A phenylalanine sits in the loop-like tail of Calni_1373, a bacterial nucleoid-associated protein, flanked by an isoleucine, an asparagine and a proline. That tail and the methionine-rich helices nearby form the site for our 75-residue minibinder. All structures and binding outcomes here are computed, and none has been measured.

Target: MNIQAIMKQAKIMQKKMEEVQAEVAKETVEATAGGGMVKATFNGKAELIGLTIDKDVVNPEDVEMLQDLIVAAVNEGIKKAQNLLSERMSKLTGGLGINFPGMF

Starting binder: SPAAFFASPLGRKFGPVAANAALIYANILELGIEPEEGEEEDEDDEEMERFIRRVLEDPELLRYGLRMAKRLLSA

Each design makes several substitutions in the baseline, the best binder so far, so explanations for any single one are inferences.

Any binding penalty from P16E+I33F+E47A+E57S?

Prediction: Yes, a large one. The model finds no convincing bound arrangement. Binder Pro16, Ile33 and Glu57 only graze the target and Glu47 has no steady contact, so the old contacts don't explain the loss.

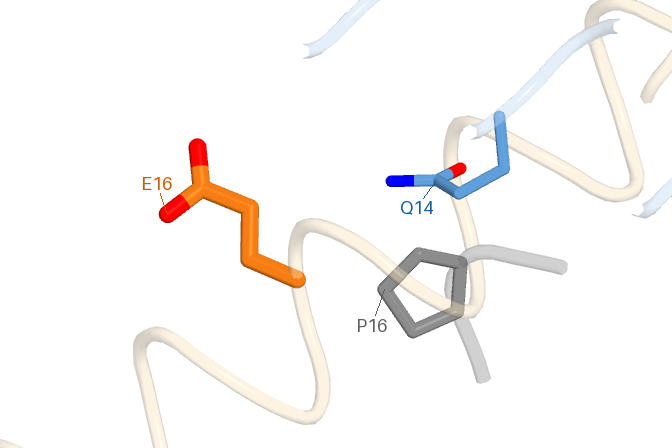
P16E near target Gln14, with the old side chain gray, the new one orange and target residues blue. Throughout, dashed lines are the polar contacts of just the one model drawn; a bond that most other predictions lack is treated as absent in the text.

Suppose we swap in I24A+L31E+P35V+I52V. Is that an upgrade for binding?

Prediction: No, a steep downgrade, with no reliable pose. Binder Ile24 rests on Ile6, Gln9 and Ala10 in the target's first helix, and Ile52 on its Met7. Shrinking both may leave that greasy face poorly covered.

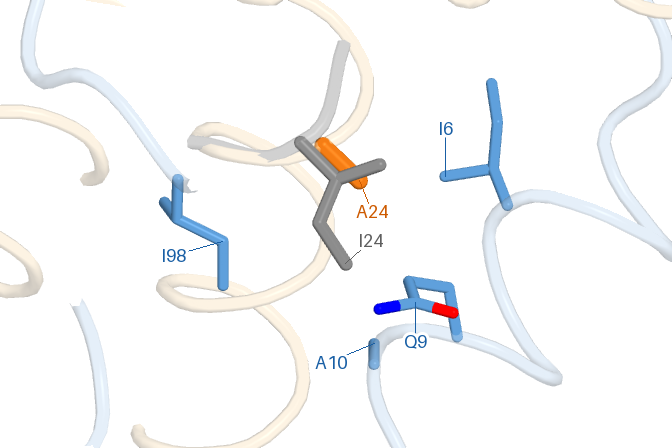
I24A with target Ile6, Gln9, Ala10 and Ile98.

True or false: L23H+G38M+L56I favors binding over the baseline.

Prediction: False; it strongly disfavors binding, and the pose becomes uncertain. Binder Leu23 lies against Ile98 and Phe100 in the target's tail, a poor setting for a polar ring. Isoleucine at 56 may also fit target Met1 and Ile6 less well than leucine.

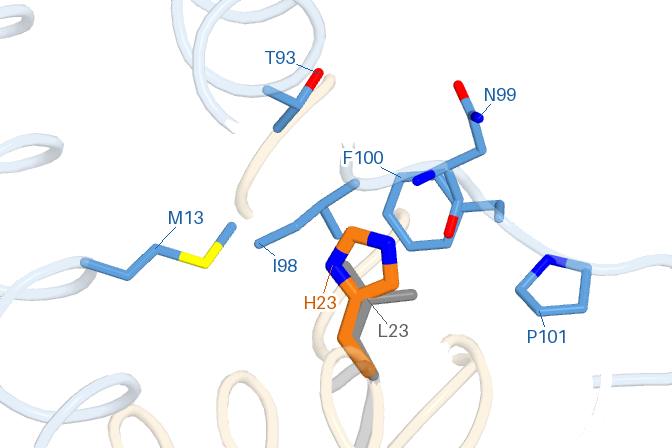
L23H with target Ile98, Phe100 and Pro101.

With P16Q+L31M+E40D, does the binder hold on any differently?

Prediction: Yes, it loses much of its hold. No dependable complex emerges. Binder Leu31 touches target Asn99, while Pro16 and Glu40 are peripheral, leaving no clear explanation in the contacts.

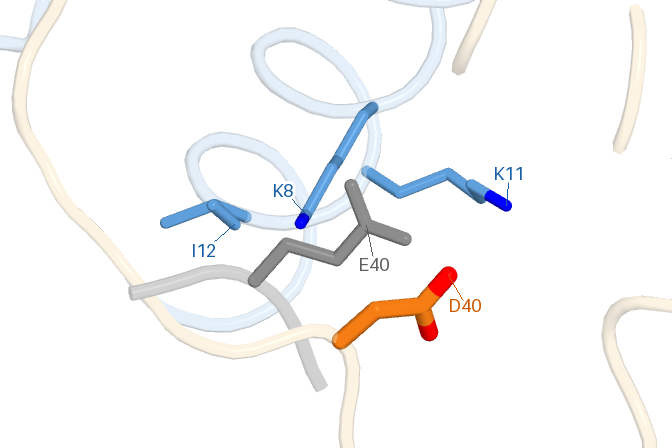
E40D near target Lys8, Lys11 and Ile12.

L23E+E30L+P35K+R63E: keep or toss?

Prediction: Toss; binding worsens sharply, with no trustworthy pose. Binder Glu23 would press a charge against target Ile98 and Phe100, which is probably costly. The other substitutions also alter residues touching the tail.

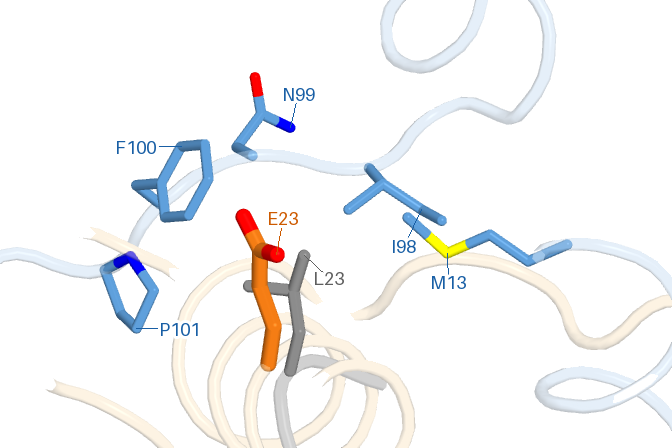
L23E with target Ile98, Asn99 and Phe100.

Should L23Q+L56F+R63N go into affinity maturation?

Prediction: No; it seems to undermine binding badly, leaving the placement unresolved. Glutamine at binder position 23 is uncharged but still polar, and a ring at 56 may crowd target Met1 and Ile6.

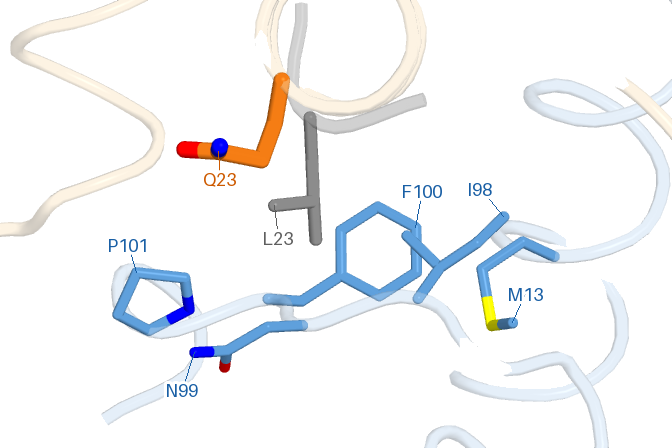
L23Q with target Met13, Ile98 and Phe100.

Does L23F+G38E+E39M carry a binding penalty?

Prediction: Yes, a heavy one, and no credible pose. Binder Gly38 and Glu39 only skim target Ile12. Phenylalanine keeps position 23 hydrophobic, so if that substitution is responsible, shape matters there as well as greasiness.

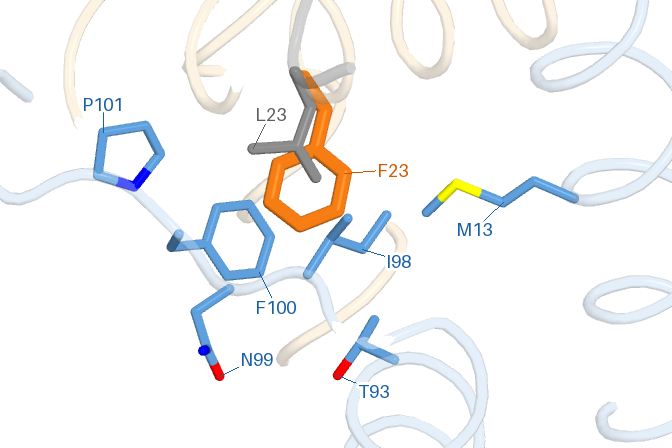
L23F with target Ile98, Phe100 and Pro101.

Would A21L+A26V+E40D+L73R be an upgrade?

Prediction: No, a major downgrade. The model cannot settle on a complex. Binder Leu73 nestles among target Met13, Met17, Met89, Thr93 and Phe100, a largely nonpolar cluster that offers arginine no charged partner.

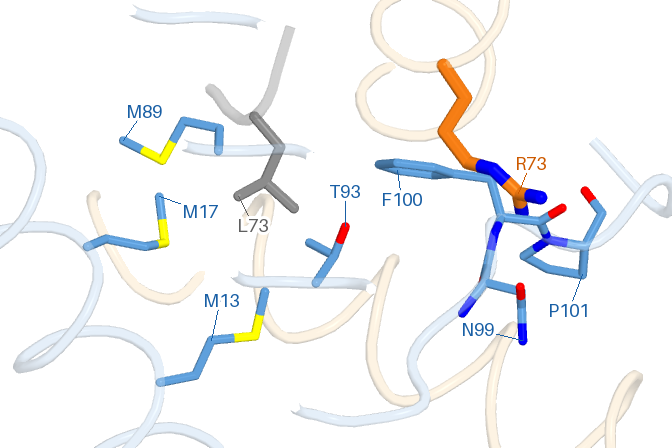
L73R with target Met13, Met17, Met89, Thr93 and Phe100.

True or false: P35L+E41F+S74N favors binding.

Prediction: True, and all three join the baseline. At binder position 35, proline's backbone hydrogen bond to target Gln9 and its contact with Ile98 give way to leucine packing against Ala5, Ile6 and Gln9. Position 41 trades a salt bridge with target Lys15 for a ring against Lys11, whose long carbon chain can suit an aromatic.

Binder Ser74 only brushes target Ser86, whereas Asn74 meets Leu85 and Ser86 and hydrogen-bonds to the latter through backbone. Closer packing at these spots plausibly outweighs the lost polar contacts.

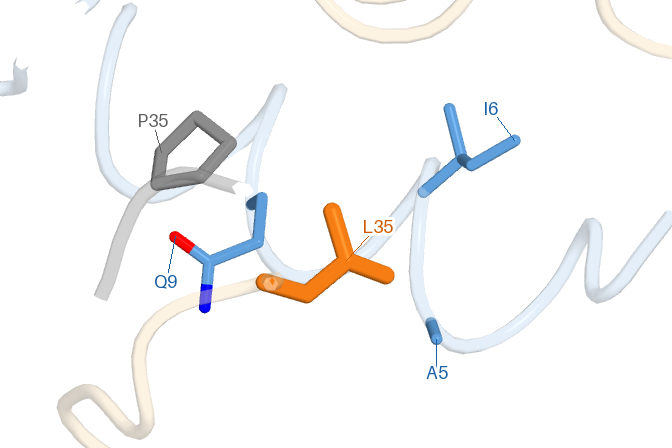
P35L with target Ala5, Ile6 and Gln9.

If we introduce A21Y+I24K+N27L+E49V, does the grip change?

Prediction: Yes, it weakens drastically, with no reliable placement. Binder Lys24 would bring a charge up to target Ile6 and Ala10. Leucine at 27 also cannot make the hydrogen bond that the asparagine side chain forms with the backbone of target Asn99.

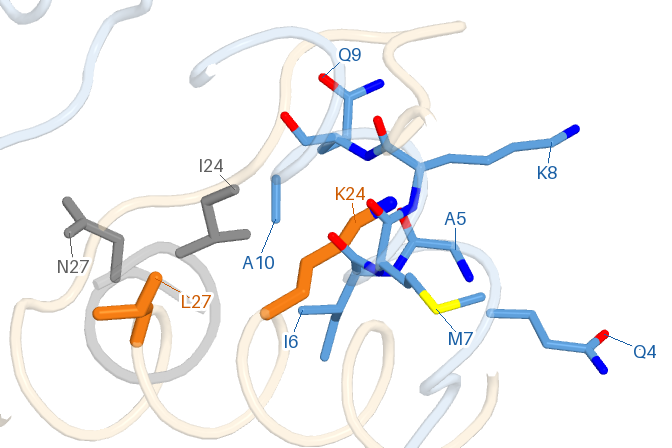
N27L and I24K with target Ile6, Gln9 and Ala10.

Keep or toss L23S+E30S+E39D+A75T?

Prediction: Toss; binding falls off steeply and the pose is unresolved. Serine at binder position 23 is probably too short and polar to cover target Ile98 and Phe100. Binder Ala75 now touches Phe100 too, so that ring has two neighbors altered at once.

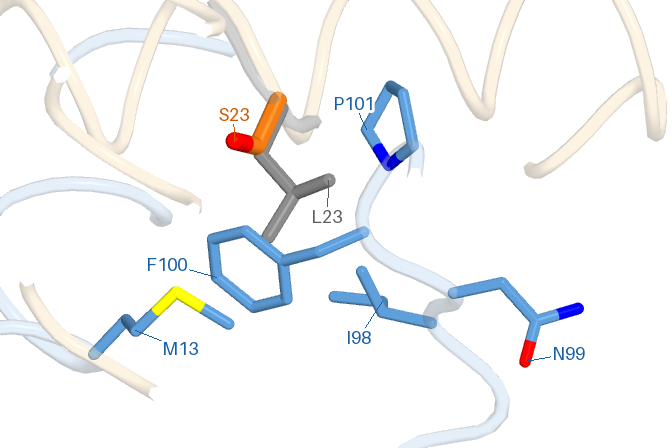
L23S with target Ile98, Asn99 and Phe100.

Does A26N+E36Y+L56F+A75V belong in affinity maturation?

Prediction: No; it appears very harmful, yielding no believable complex. Binder Ala26 sits against target Pro101, Ala75 against Phe100, and Leu56 against Met1 and Ile6. Enlarging all three may overfill snug spaces.

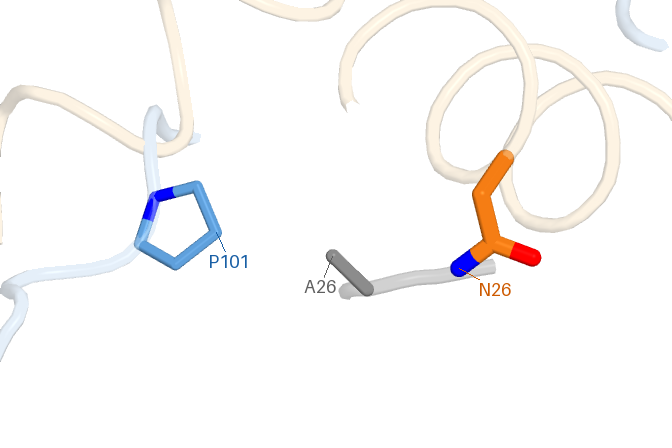
A26N beside target Pro101.

Is there a binding cost to A21L+L31Y+L66M+L72M?

Prediction: Yes, a severe one, with no settled pose. Apart from Leu31 on target Asn99, these binder residues make only glancing contact. Ala21 lies close to target Ile6 and Ala10, though, and may have no room to grow.

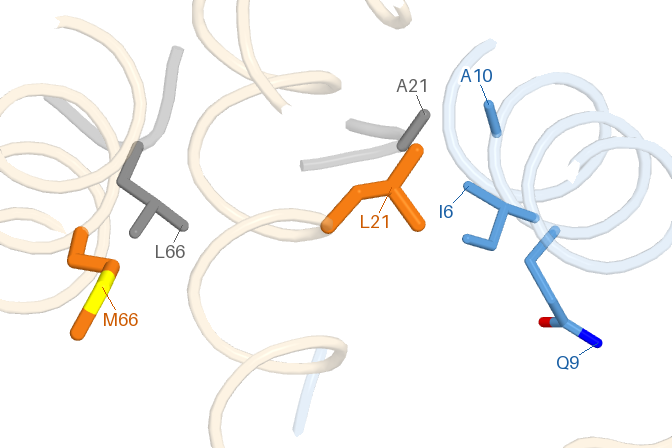
A21L and L66M, with target Ile6, Gln9 and Ala10.

Suppose we try A21K+E30L+N74D. An upgrade?

Prediction: No, a big downgrade, and the pose is again uncertain. Lysine adds bulk and charge at binder position 21. Aspartate keeps roughly the shape of binder Asn74 but places a charge by target Leu85 and Ser86, which may also hurt.

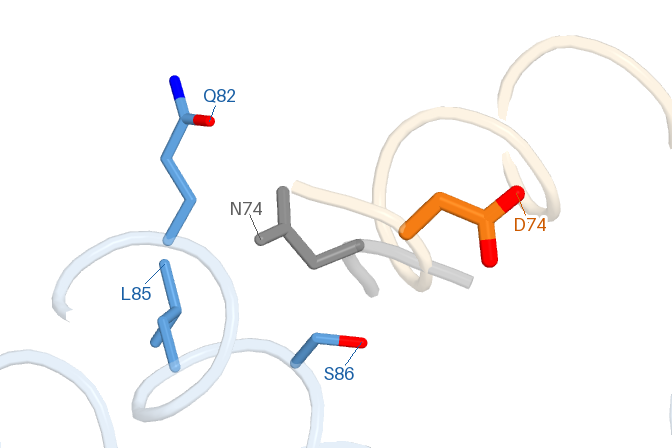
N74D with target Gln82, Leu85 and Ser86.

True or false: V17L+A26R+L35V+G38D beats the baseline for binding.

Prediction: False; binding is weaker, although the complex still forms. Binder Leu17 adds target Gln14 to its contacts, Arg26 stays on Pro101, and Asp38 gains a salt bridge with Lys8. But the shorter Val35 no longer reaches target Ile6, and binder Asn20 loses its hydrogen bond to Gln14. Those losses may outweigh the new charge pair.

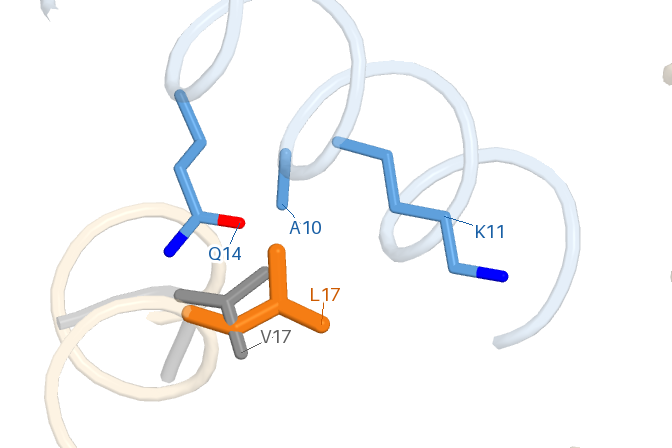
V17L with target Ala10, Lys11 and Gln14.

Does L10E+N20L+I33L+E36P change the binder's hold?

Prediction: Yes, it holds on better, and all four enter the baseline. Binder Asn20 packs against target Ala10 and Met13 and hydrogen-bonds to Gln14. Leucine gives up that bond and packs against all three, a plausible gain on a mostly nonpolar patch.

Binder position 10 stays off the interface and 33 stays at its fringe. The design improves even though Pro36 loses a backbone hydrogen bond to target Gln9 and binder Leu73 slips off Met89.

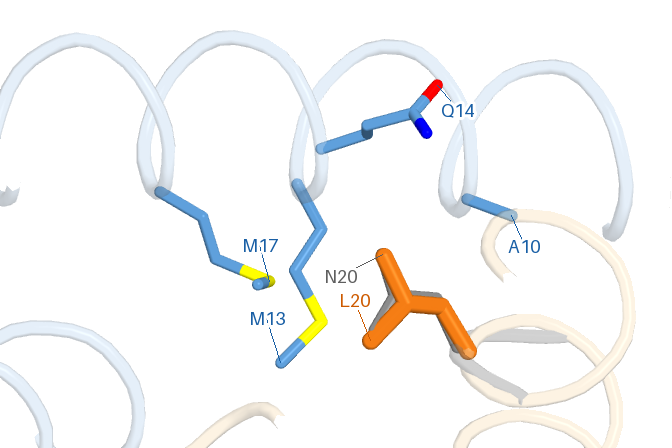
N20L with target Ala10, Met13, Gln14 and Met17.

I24T+L31H+M68R: keep it or toss it?

Prediction: Either; binding is about the same, so the baseline stands. Binder Thr24, branched like isoleucine, keeps target Ile6 and Gln9 but loses Ala10. His31 eases away from target Asn99, and Arg68 makes no steady contact. New contacts elsewhere, including binder Ile52 on target Ile3, may offset these losses and Leu73's departure from Met13.

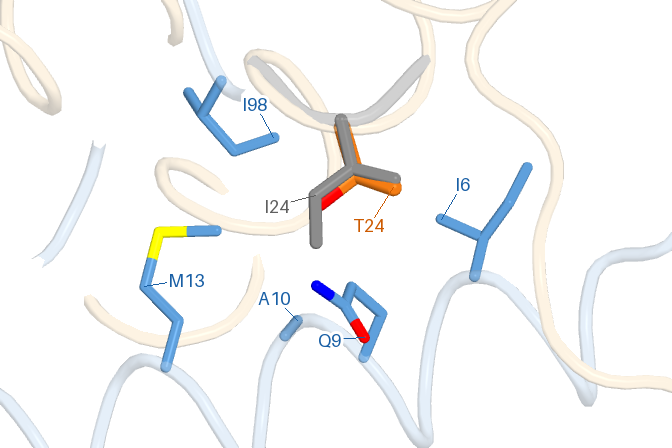
I24T with target Ile6, Gln9 and Ala10.

Should L23R+E39N+E43D advance to affinity maturation?

Prediction: No; it seems to weaken binding greatly. Binder Arg23 keeps target Phe100 and reaches Met103 but lets go of Ile98. Binder Asn27, Leu31 and Leu66 lose packing on target Ile98, Asn99 and Phe104, respectively. Since positions 39 and 43 have little or no contact, the likeliest reading is that arginine unseats the tail.

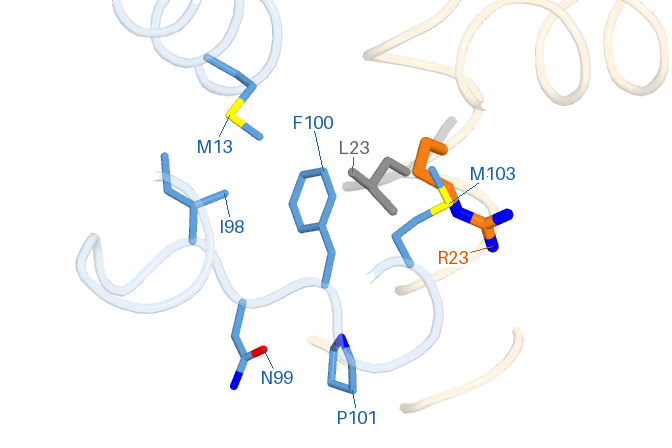
L23R with target Ile98, Phe100 and Met103.

Any penalty for Y25F+L33I+L56E?

Prediction: Yes, a large one, with no convincing pose. Binder Tyr25 and Leu56 both cover target Met1 and Ile6. Removing the tyrosine's hydroxyl looks mild, so the glutamate against these hydrophobic side chains is the stronger suspect.

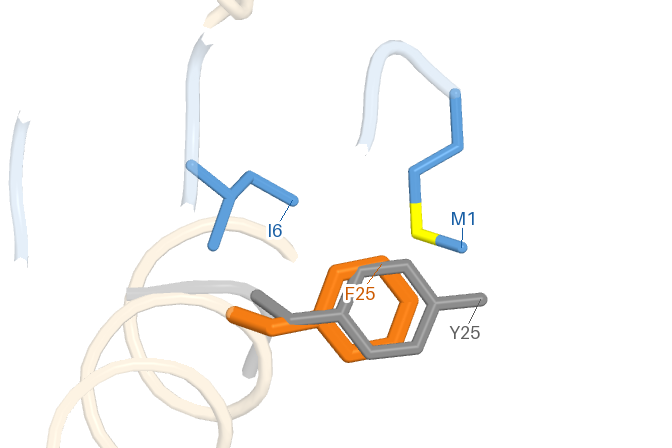
Y25F with target Met1 and Ile6.

The best design combines P35L+E41F+S74N with L10E+N20L+I33L+E36P. It is predicted to bind far better than the start, with a confidently modelled interface.

Final binder: SPAAFFASPEGRKFGPVAALAALIYANILELGLELPEGEEFDEDDEEMERFIRRVLEDPELLRYGLRMAKRLLNA

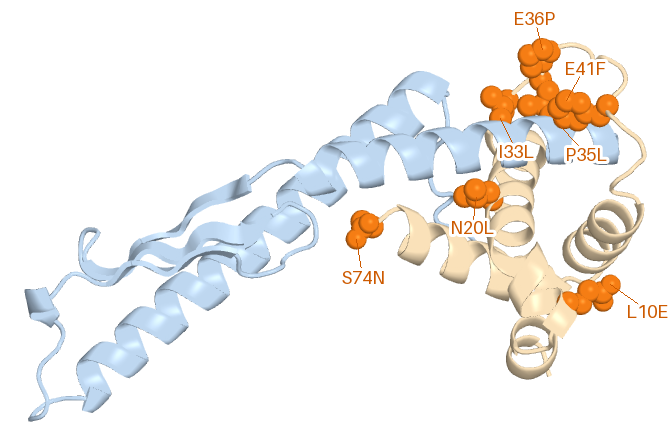
The final complex, with the target pale blue, the binder pale orange and side chains that differ from the start as orange spheres.

So what does this target want? Along its first helix, the predictions favor broad hydrophobic cover: binder Leu20 on Ala10 and Met13, Tyr25 and Leu56 on Met1 and Ile6, Leu35 reaching Ile6, and Met48 and Ile52 on Met7. Binder position 24 suits a branched side chain, isoleucine or possibly threonine, while 21 seems best left as alanine.

At the target's tail, they favor binder Leu23 against Ile98 and Phe100, with Asn27 bonding to the backbone of Asn99. Binder Leu73 links Phe100 to the target's methionines, and Asn74 and Phe41 add contacts at the edges.

The predictions argue against charges at binder positions 23, 56 and 73, extra bulk at 21, and giving up hydrophobic packing for a surface salt bridge. Every design replacing Leu23 or Leu56 fares far worse, though always with other substitutions present, so the safest predicted choice is to keep both leucines.